# Reading a nanobody interface with a DUF4440 protein

The target is a DUF4440 domain-containing protein from Actinomycetes.

Target sequence: MADEAGAHPESQGRDHESDHARLTAAAADWAAAIVSDDSERIARFMADDWVMVSATGVSSREQFLSYVRSGDLTHSAMDLVGPPRIRVYGDTAVFTGRVTNTAHYRGSRFDADEWTTDVFMRRDGRWLCVLSHITAAAPD

Starting nanobody, numbered sequentially along the chain: EVQLVESGGGLVQPGRSLTLSCAASGFTFGPDFVGWYRQAPGKQRELVAAIFLPYIKYADSVKGRFTISRDNAKNSIYLQMNSLRPEDTALYYCAARTPAGSDDYWGQGTQVTVSS

The two are predicted to dock like this:
């Protein structure tokens, strides 16, 4: 709405551009951590109460990290397809992207093409993911 | 003691359907890996279908015909096999990862034979 937009200070655009850059970097660094299979590095992007929601239900932070820590789950690729959609609401951000990945469970290969929404919260000056919601992308 | 018991195998004609069941005792299925494998005579065991965290995976040869599912109330997983083909003939195994361990548990298998 033009009147509402015209009443707000224009400095919000610069703050959002800085947050978009930080969130984009955090998402890329988190993906790189996942491909490194380093559970401690991966965990640094995840809030203590992080969960993953998918067609299989709700999985906890410890459940996910335990698979990485044990070596049962590895990732050899994780790629963002096209630009993400990012919306910042104060100390909360919603980062949605199409992500492809290659994972293995004890040698069995899993390829995925997913729409992923990550909800980040700013905590102690850092963006930490509190929730990842994953939906399979429709085939082309 | 953890046990996985498969059932529902049998002899069927091509084009027909079967539902395999795998009941667990000694632990409860959760979000951990569960899957169906098969082994045909003279071939290596292959993953057919799995549920694993955000993944639901099928072998290319069964996509669109087979469906894996889980019923937490019955502590069971299922494999719905539609449009069966002779090449689906195999011993079918249920496998699961426990929350505490890195090794899968395996059932004894149930035979599926697809023949005219």
């Amino acid at each position: 709405m033009a009147d509402e937009a015209g009443a707000h200070p224009e400095s919000q655009g610069r703050d959002h551009e800085s947050d978009h850059a930080r969130l984009t970097a955090a998402a890329a660094d988190w993906a790189a951590a996942i491909v490194s299979d380093d559970s401690e590095r991966i965990a640094r992007f995840m809030a203590d109460d992080w969960v993953m929601v998918s067609a299989t239900g709700v999985s906890s932070r410890e459940q996910f990290l335990s698979y990485v820590r044990s070596g049962d789950l590895t990732h050899s690729a994780m790629d963002l397809v096209g630009p993400p959609r990012i919306r910042v609401y104060g100390d909360t951000a919603v980062f949605t992207g199409r992500v492809t990945n290659t994972a293995h469970y004890r040698g069995s290969r899993f390829d995925a093409d997913e729409w992923t929404t990550d909800v980040f919260m700013r905590r102690d000056g850092r963006w930490l993911c509190v929730l990842s919601h994953i939906t399979a992308a429709a085939p082309d | 003691e953890v046990q996985l018991v498969e059932s529902g195998g049998g002899l069927v004609q091509p084009g027909r359907s079967l539902t395999l069941s795998c009941a667990a005792s000694g632990f409860t299925f959760g979000p951990d890996f569960v899957g169906w494998y098969r082994q045909a005579p003279g071939k290596q065991r292959e993953l057919v279908a799995a549920i694993f965290l955000p993944y639901i995976k099928y072998a290319d040869s069964v996509k669109g015909r087979f469906t894996i599912s889980r019923d937490n109330a019955k502590n069971s997983i299922y494999l719905q096999m539609n449009s069966l083909r002779p090449e689906d003939t195999a011993l079918y195994y249920c496998a699961a990862r426990t929350p505490a361990g890195s090794d899968d548990y395996w059932g004894q298998g149930t035979q599926v034979t697809v023949s005219s």

All structures and binding outcomes here are computed predictions, untested by experiment.

## CDR2 against the target's strands

The first mutant, P54S, is predicted to bind more tightly than the starting nanobody. The binder's P54, in the CDR2 loop, rests against target M52 and I134. Serine keeps the latter contact and adds a hydrogen bond to target E114, while nearby binder Y55 settles against target N101. The benefit could come from the hydroxyl or from releasing proline's grip on the backbone. This mutant becomes the working design.

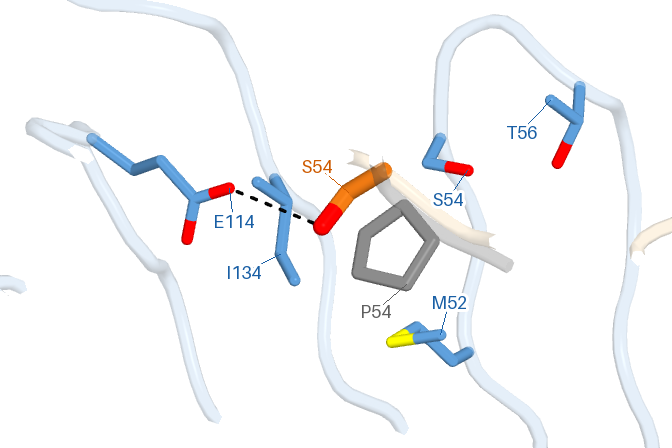
P54S beside target M52, E114 and I134, with the old side chain gray, the new one orange and target residues blue. Here and below, any dashes link polar atoms that lie close in one sampled model; the text follows the consensus of the predictions, so the two can differ.

There is reason to expect that L53I, next door, makes binding weaker. Isoleucine touches the same target residues as leucine, M52, F64 and Y67, and even adds a backbone hydrogen bond to target S54. However, the nanobody shifts, and its F33 leaves target F110. Branching closer to the backbone may fit this patch less comfortably, and leucine stays.

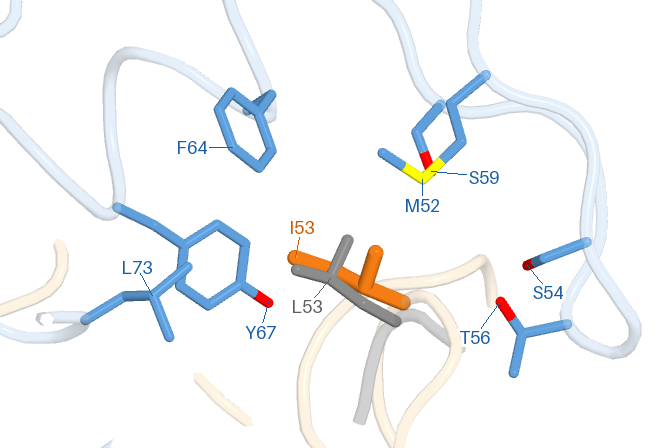
L53I among target M52, F64 and Y67.

L53S raises the prospect of a large loss in predicted affinity. The mutant cannot be placed reliably on the target, so there are no new contacts to read. A small polar side chain is presumably a poor substitute for leucine against the hydrophobic surfaces of target M52, F64 and Y67.

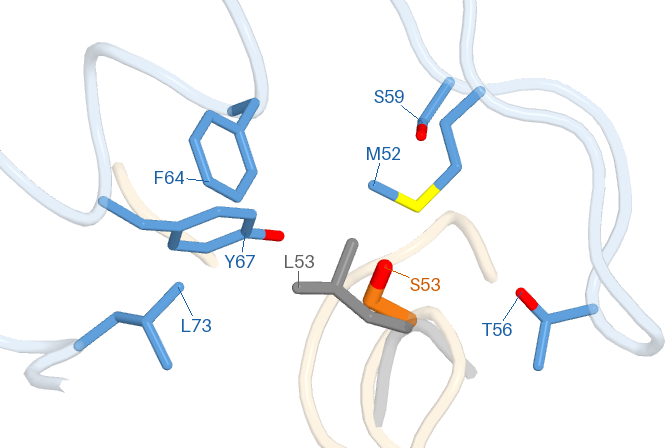
L53S with target M52, F64 and Y67.

## Around target R106 and Y67

The complex with the T98K mutant is modelled as tighter than that with the working design. In CDR3, binder T98 has no lasting contact, whereas K98 makes a backbone hydrogen bond to target R106. Backbone bonds also appear between binder R97 and target Y105, and between binder A100 and target D72, though binder G101 loses its bond to target R106. Lysine may therefore act by reseating the loop more than through its charge. The working design now carries P54S/T98K.

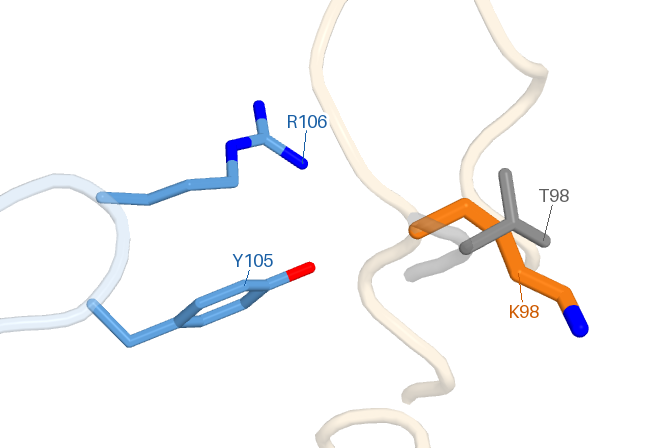
T98K near target Y105 and R106.

D104P can be expected to weaken binding. The binder's aspartate forms a salt bridge with target R106, while proline finds no stable partner, and the bond from binder K98 to that arginine also disappears. A negative charge here probably helps hold CDR3 against the positive side chain, so D104 is kept.

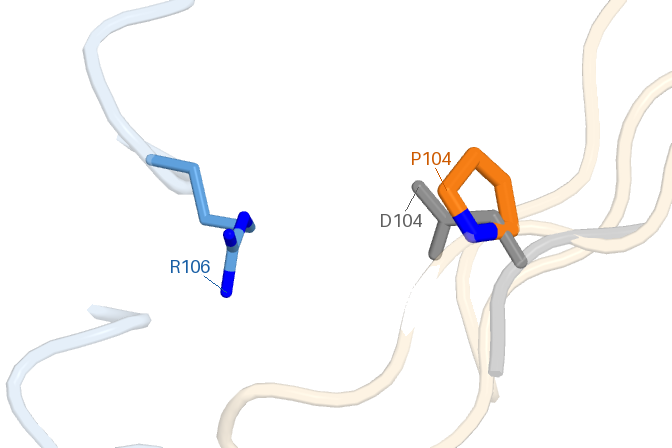
D104P beside target R106.

For D32R, the prediction is a large drop in affinity. Binder D32, in CDR1, hydrogen-bonds to target Y67 through both side-chain and backbone interactions, but arginine only grazes the tyrosine. The backbone bonds from CDR3 to target Y105 and R106 go too. A long, positive hydrogen-bond donor seems unable to stand in for a short, negative acceptor.

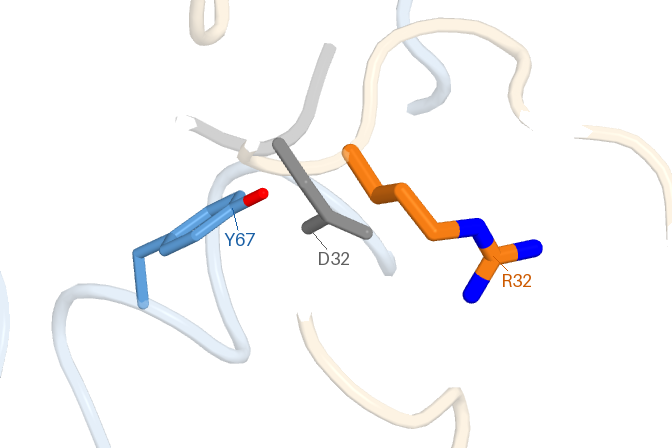
D32R beside target Y67.

The P99F mutant is computed to bind far less tightly than the working design. Binder P99, in CDR3, lies against target Y67, which phenylalanine hardly reaches despite its size. The nanobody moves, and its F33 and F52 both lose target F110. Proline's compact ring and constrained backbone may set a loop shape on which other contacts depend.

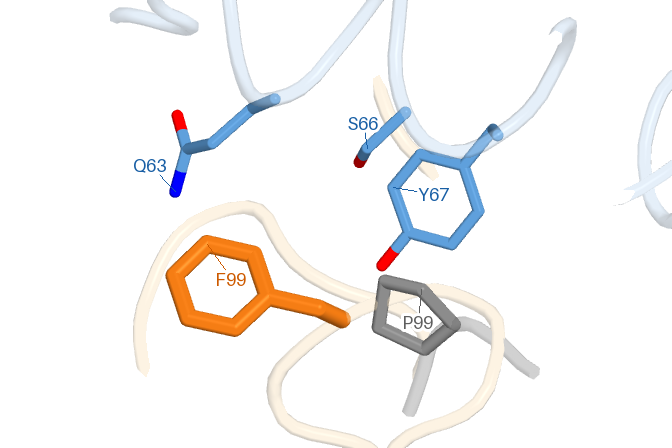
P99F near target Q63, S66 and Y67, with the old binder laid onto the new pose.

There are grounds to expect that R97N makes binding weaker. Binder R97 has a backbone hydrogen bond to target Y105 but sits near the like charge of target R106. Asparagine removes that repulsion and leans on the target arginine, yet the backbone bond is lost, as is the contact of binder F52 with target F110. Relieving the charge apparently does not repay these losses.

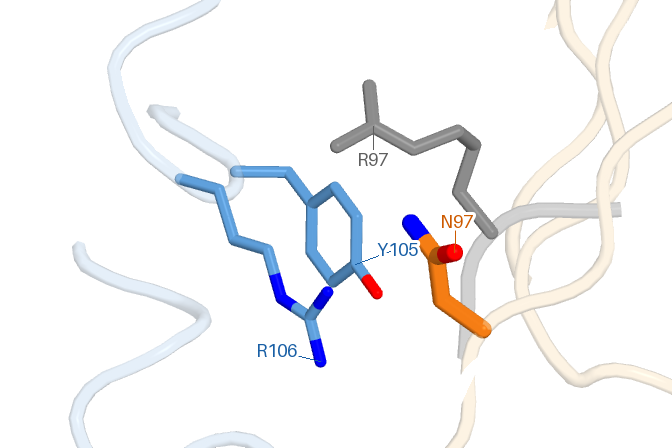
R97N with target Y105 and R106.

## CDR2 between target F110 and E114

F52I is flagged for a possible loss of predicted affinity. Binder F52 spans target Y67, L73, Y105 and F110, a largely aromatic cluster. Isoleucine keeps the aromatic neighbours but no longer reaches target L73. This suggests that the site needs the breadth of the ring as well as hydrophobic character.

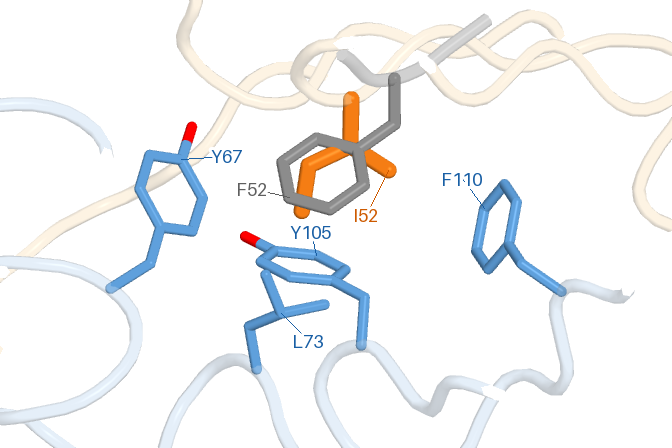
F52I among target Y67, L73, Y105 and F110.

The S54D mutant is predicted to bind about as tightly as the working design. Aspartate still touches target I134, but trades serine's hydrogen bond to target E114 for a close approach between negative charges. The contacts do not explain why this is tolerated. The result does suggest that P54S owes more to removing proline than to that particular bond. Serine remains in the working design.

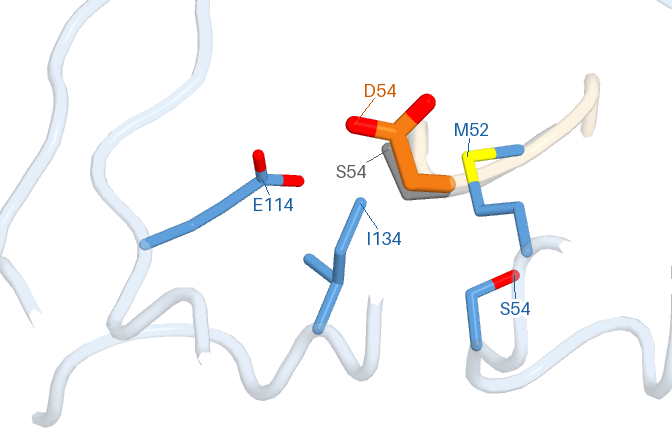
Binder change S54D with target M52, S54, E114 and I134.

K57I is expected to make binding weaker. Binder K57 does double duty, lying along target F110 while hydrogen-bonding to the backbone of target R109. Isoleucine preserves only the nonpolar contact, and binder S54 also loses its bond to target E114. Lysine's long stem and polar tip both appear useful here.

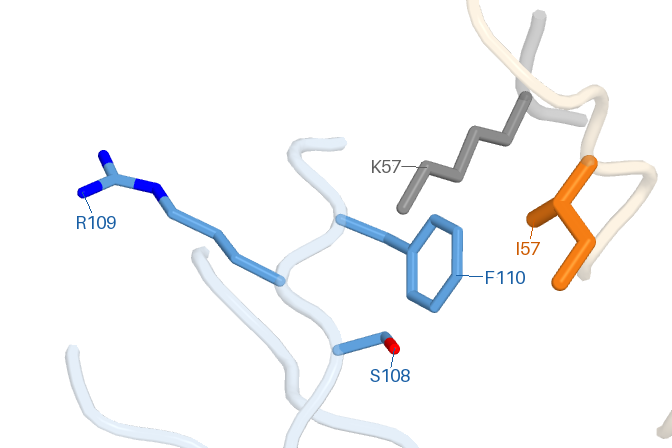
K57I beside target S108, R109 and F110.

## The loops facing target Y67 and T56

The complex with the P99V mutant is modelled as looser than that with the working design. Valine is close to proline in size, yet it fails to maintain the contact with target Y67, and binder F33 and F52 again part from target F110. The predicted cost is smaller than for phenylalanine, but compactness alone seems insufficient.

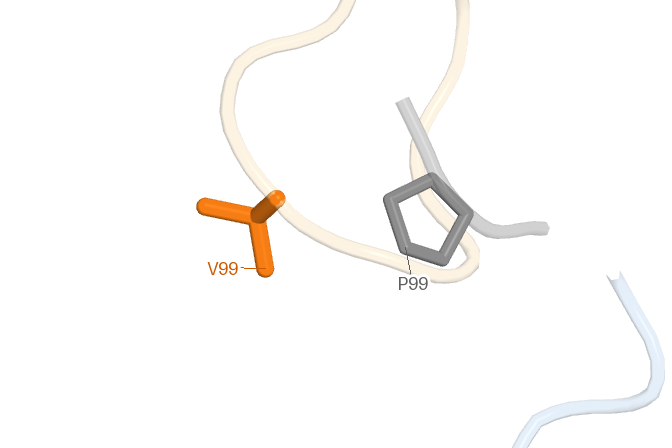
P99V, with the old binder superimposed on the new pose.

There is reason to expect that I56Y, in CDR2, weakens binding. Binder I56 merely brushes target F110, whereas tyrosine rests against target A55. Meanwhile, binder D32, R97 and K98 lose their backbone bonds to target Y67, Y105 and R106, respectively. The larger ring may buy its local contact by unsettling the other loops.

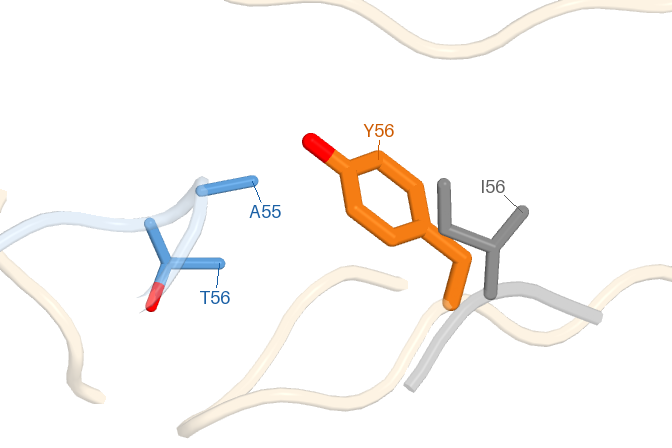
I56Y near target A55 and T56.

D32N carries a warning of a large predicted affinity loss. Asparagine has nearly the shape of aspartate, but the hydrogen bonds to target Y67 vanish, leaving only a glancing contact. Since arginine also fares badly at this binder position, the likely requirement is the carboxylate itself, a strong acceptor for a tyrosine hydroxyl.

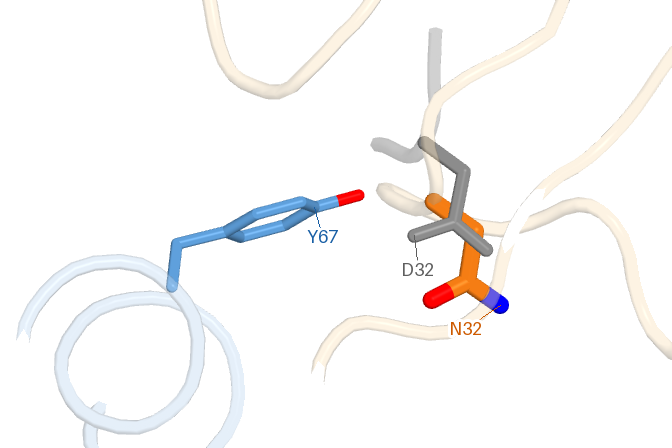
D32N beside target Y67.

The P99E mutant is predicted to bind far less tightly than the working design. Glutamate scarcely meets target Y67, where proline sits against it, and binder D32 loses its backbone bond to the same tyrosine. With aromatic, branched and charged replacements all falling short, proline's particular geometry is the simplest explanation.

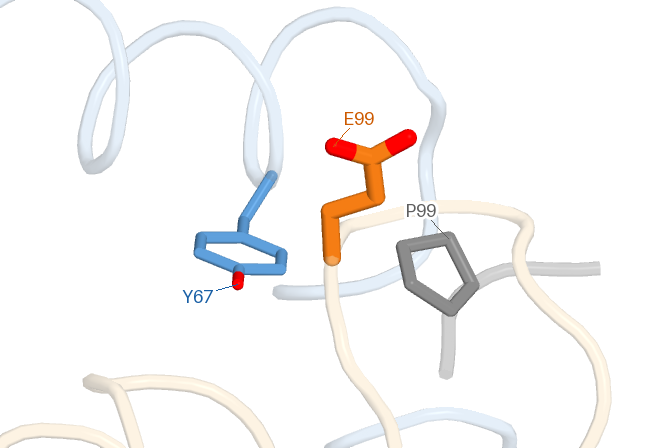
P99E near target Y67, with the old binder overlaid on the new pose.

G30R, in CDR1, can be expected to make binding weaker. Binder G30 only skims target T56, and arginine gains no persistent contact. Its neighbours rearrange: binder P31 leaves target Q63, while binder D32 gains a hydrogen bond to that glutamine and loses its backbone bond to target Y67. Glycine may matter for the loop shape it allows, and it stays.

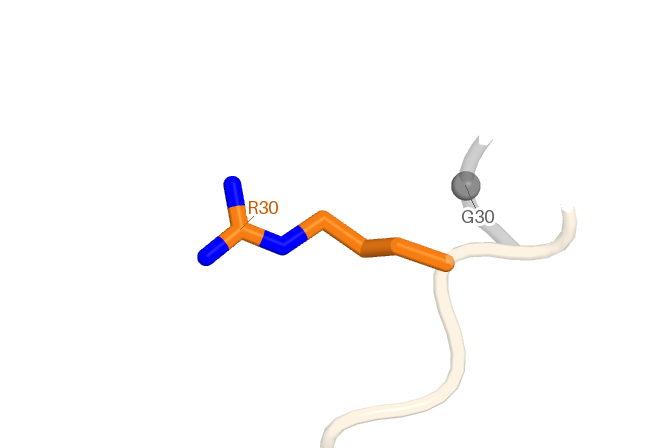
G30R, with the old binder laid onto the new pose.

## The interface as a whole

The best design overall is P54S/T98K. It is predicted to bind far better than the starting nanobody, with moderate confidence in the modelled interface.

Final sequence: EVQLVESGGGLVQPGRSLTLSCAASGFTFGPDFVGWYRQAPGKQRELVAAIFLSYIKYADSVKGRFTISRDNAKNSIYLQMNSLRPEDTALYYCAARKPAGSDDYWGQGTQVTVSS

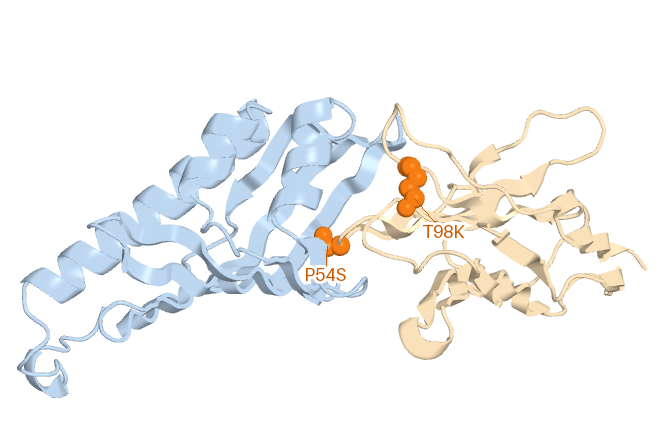
The whole final complex, with the target pale blue, the binder pale orange and the P54S/T98K side chains as orange spheres.

The predictions favor a hydrophobic core in the binder's CDR2, with an aromatic ring at 52 spanning target Y67, L73, Y105 and F110, and leucine at 53 against target M52, F64 and Y67. Binder position 54 does better with a small polar residue, serine or aspartate, than with proline, and lysine at 57 reaches the target's backbone. Binder Y55 hydrogen-bonds to target H75 and N101 and looks central, although no mutant tests it.

Around that core, they favor holding target Y67 between the binder's aspartate at 32 and proline at 99. The binder's R97 and K98 supply backbone bonds to target Y105 and R106, and its acidic D104 pairs with that same target arginine.

The changes most strongly disfavored in the binder are serine at 53, loss of the carboxylate at 32, and phenylalanine or glutamate at 99. The predictions also argue against isoleucine at 52, 53 or 57, and against the bulkier residues tried at 30 and 56, where the original residues make little contact but replacing them disturbs contacts elsewhere.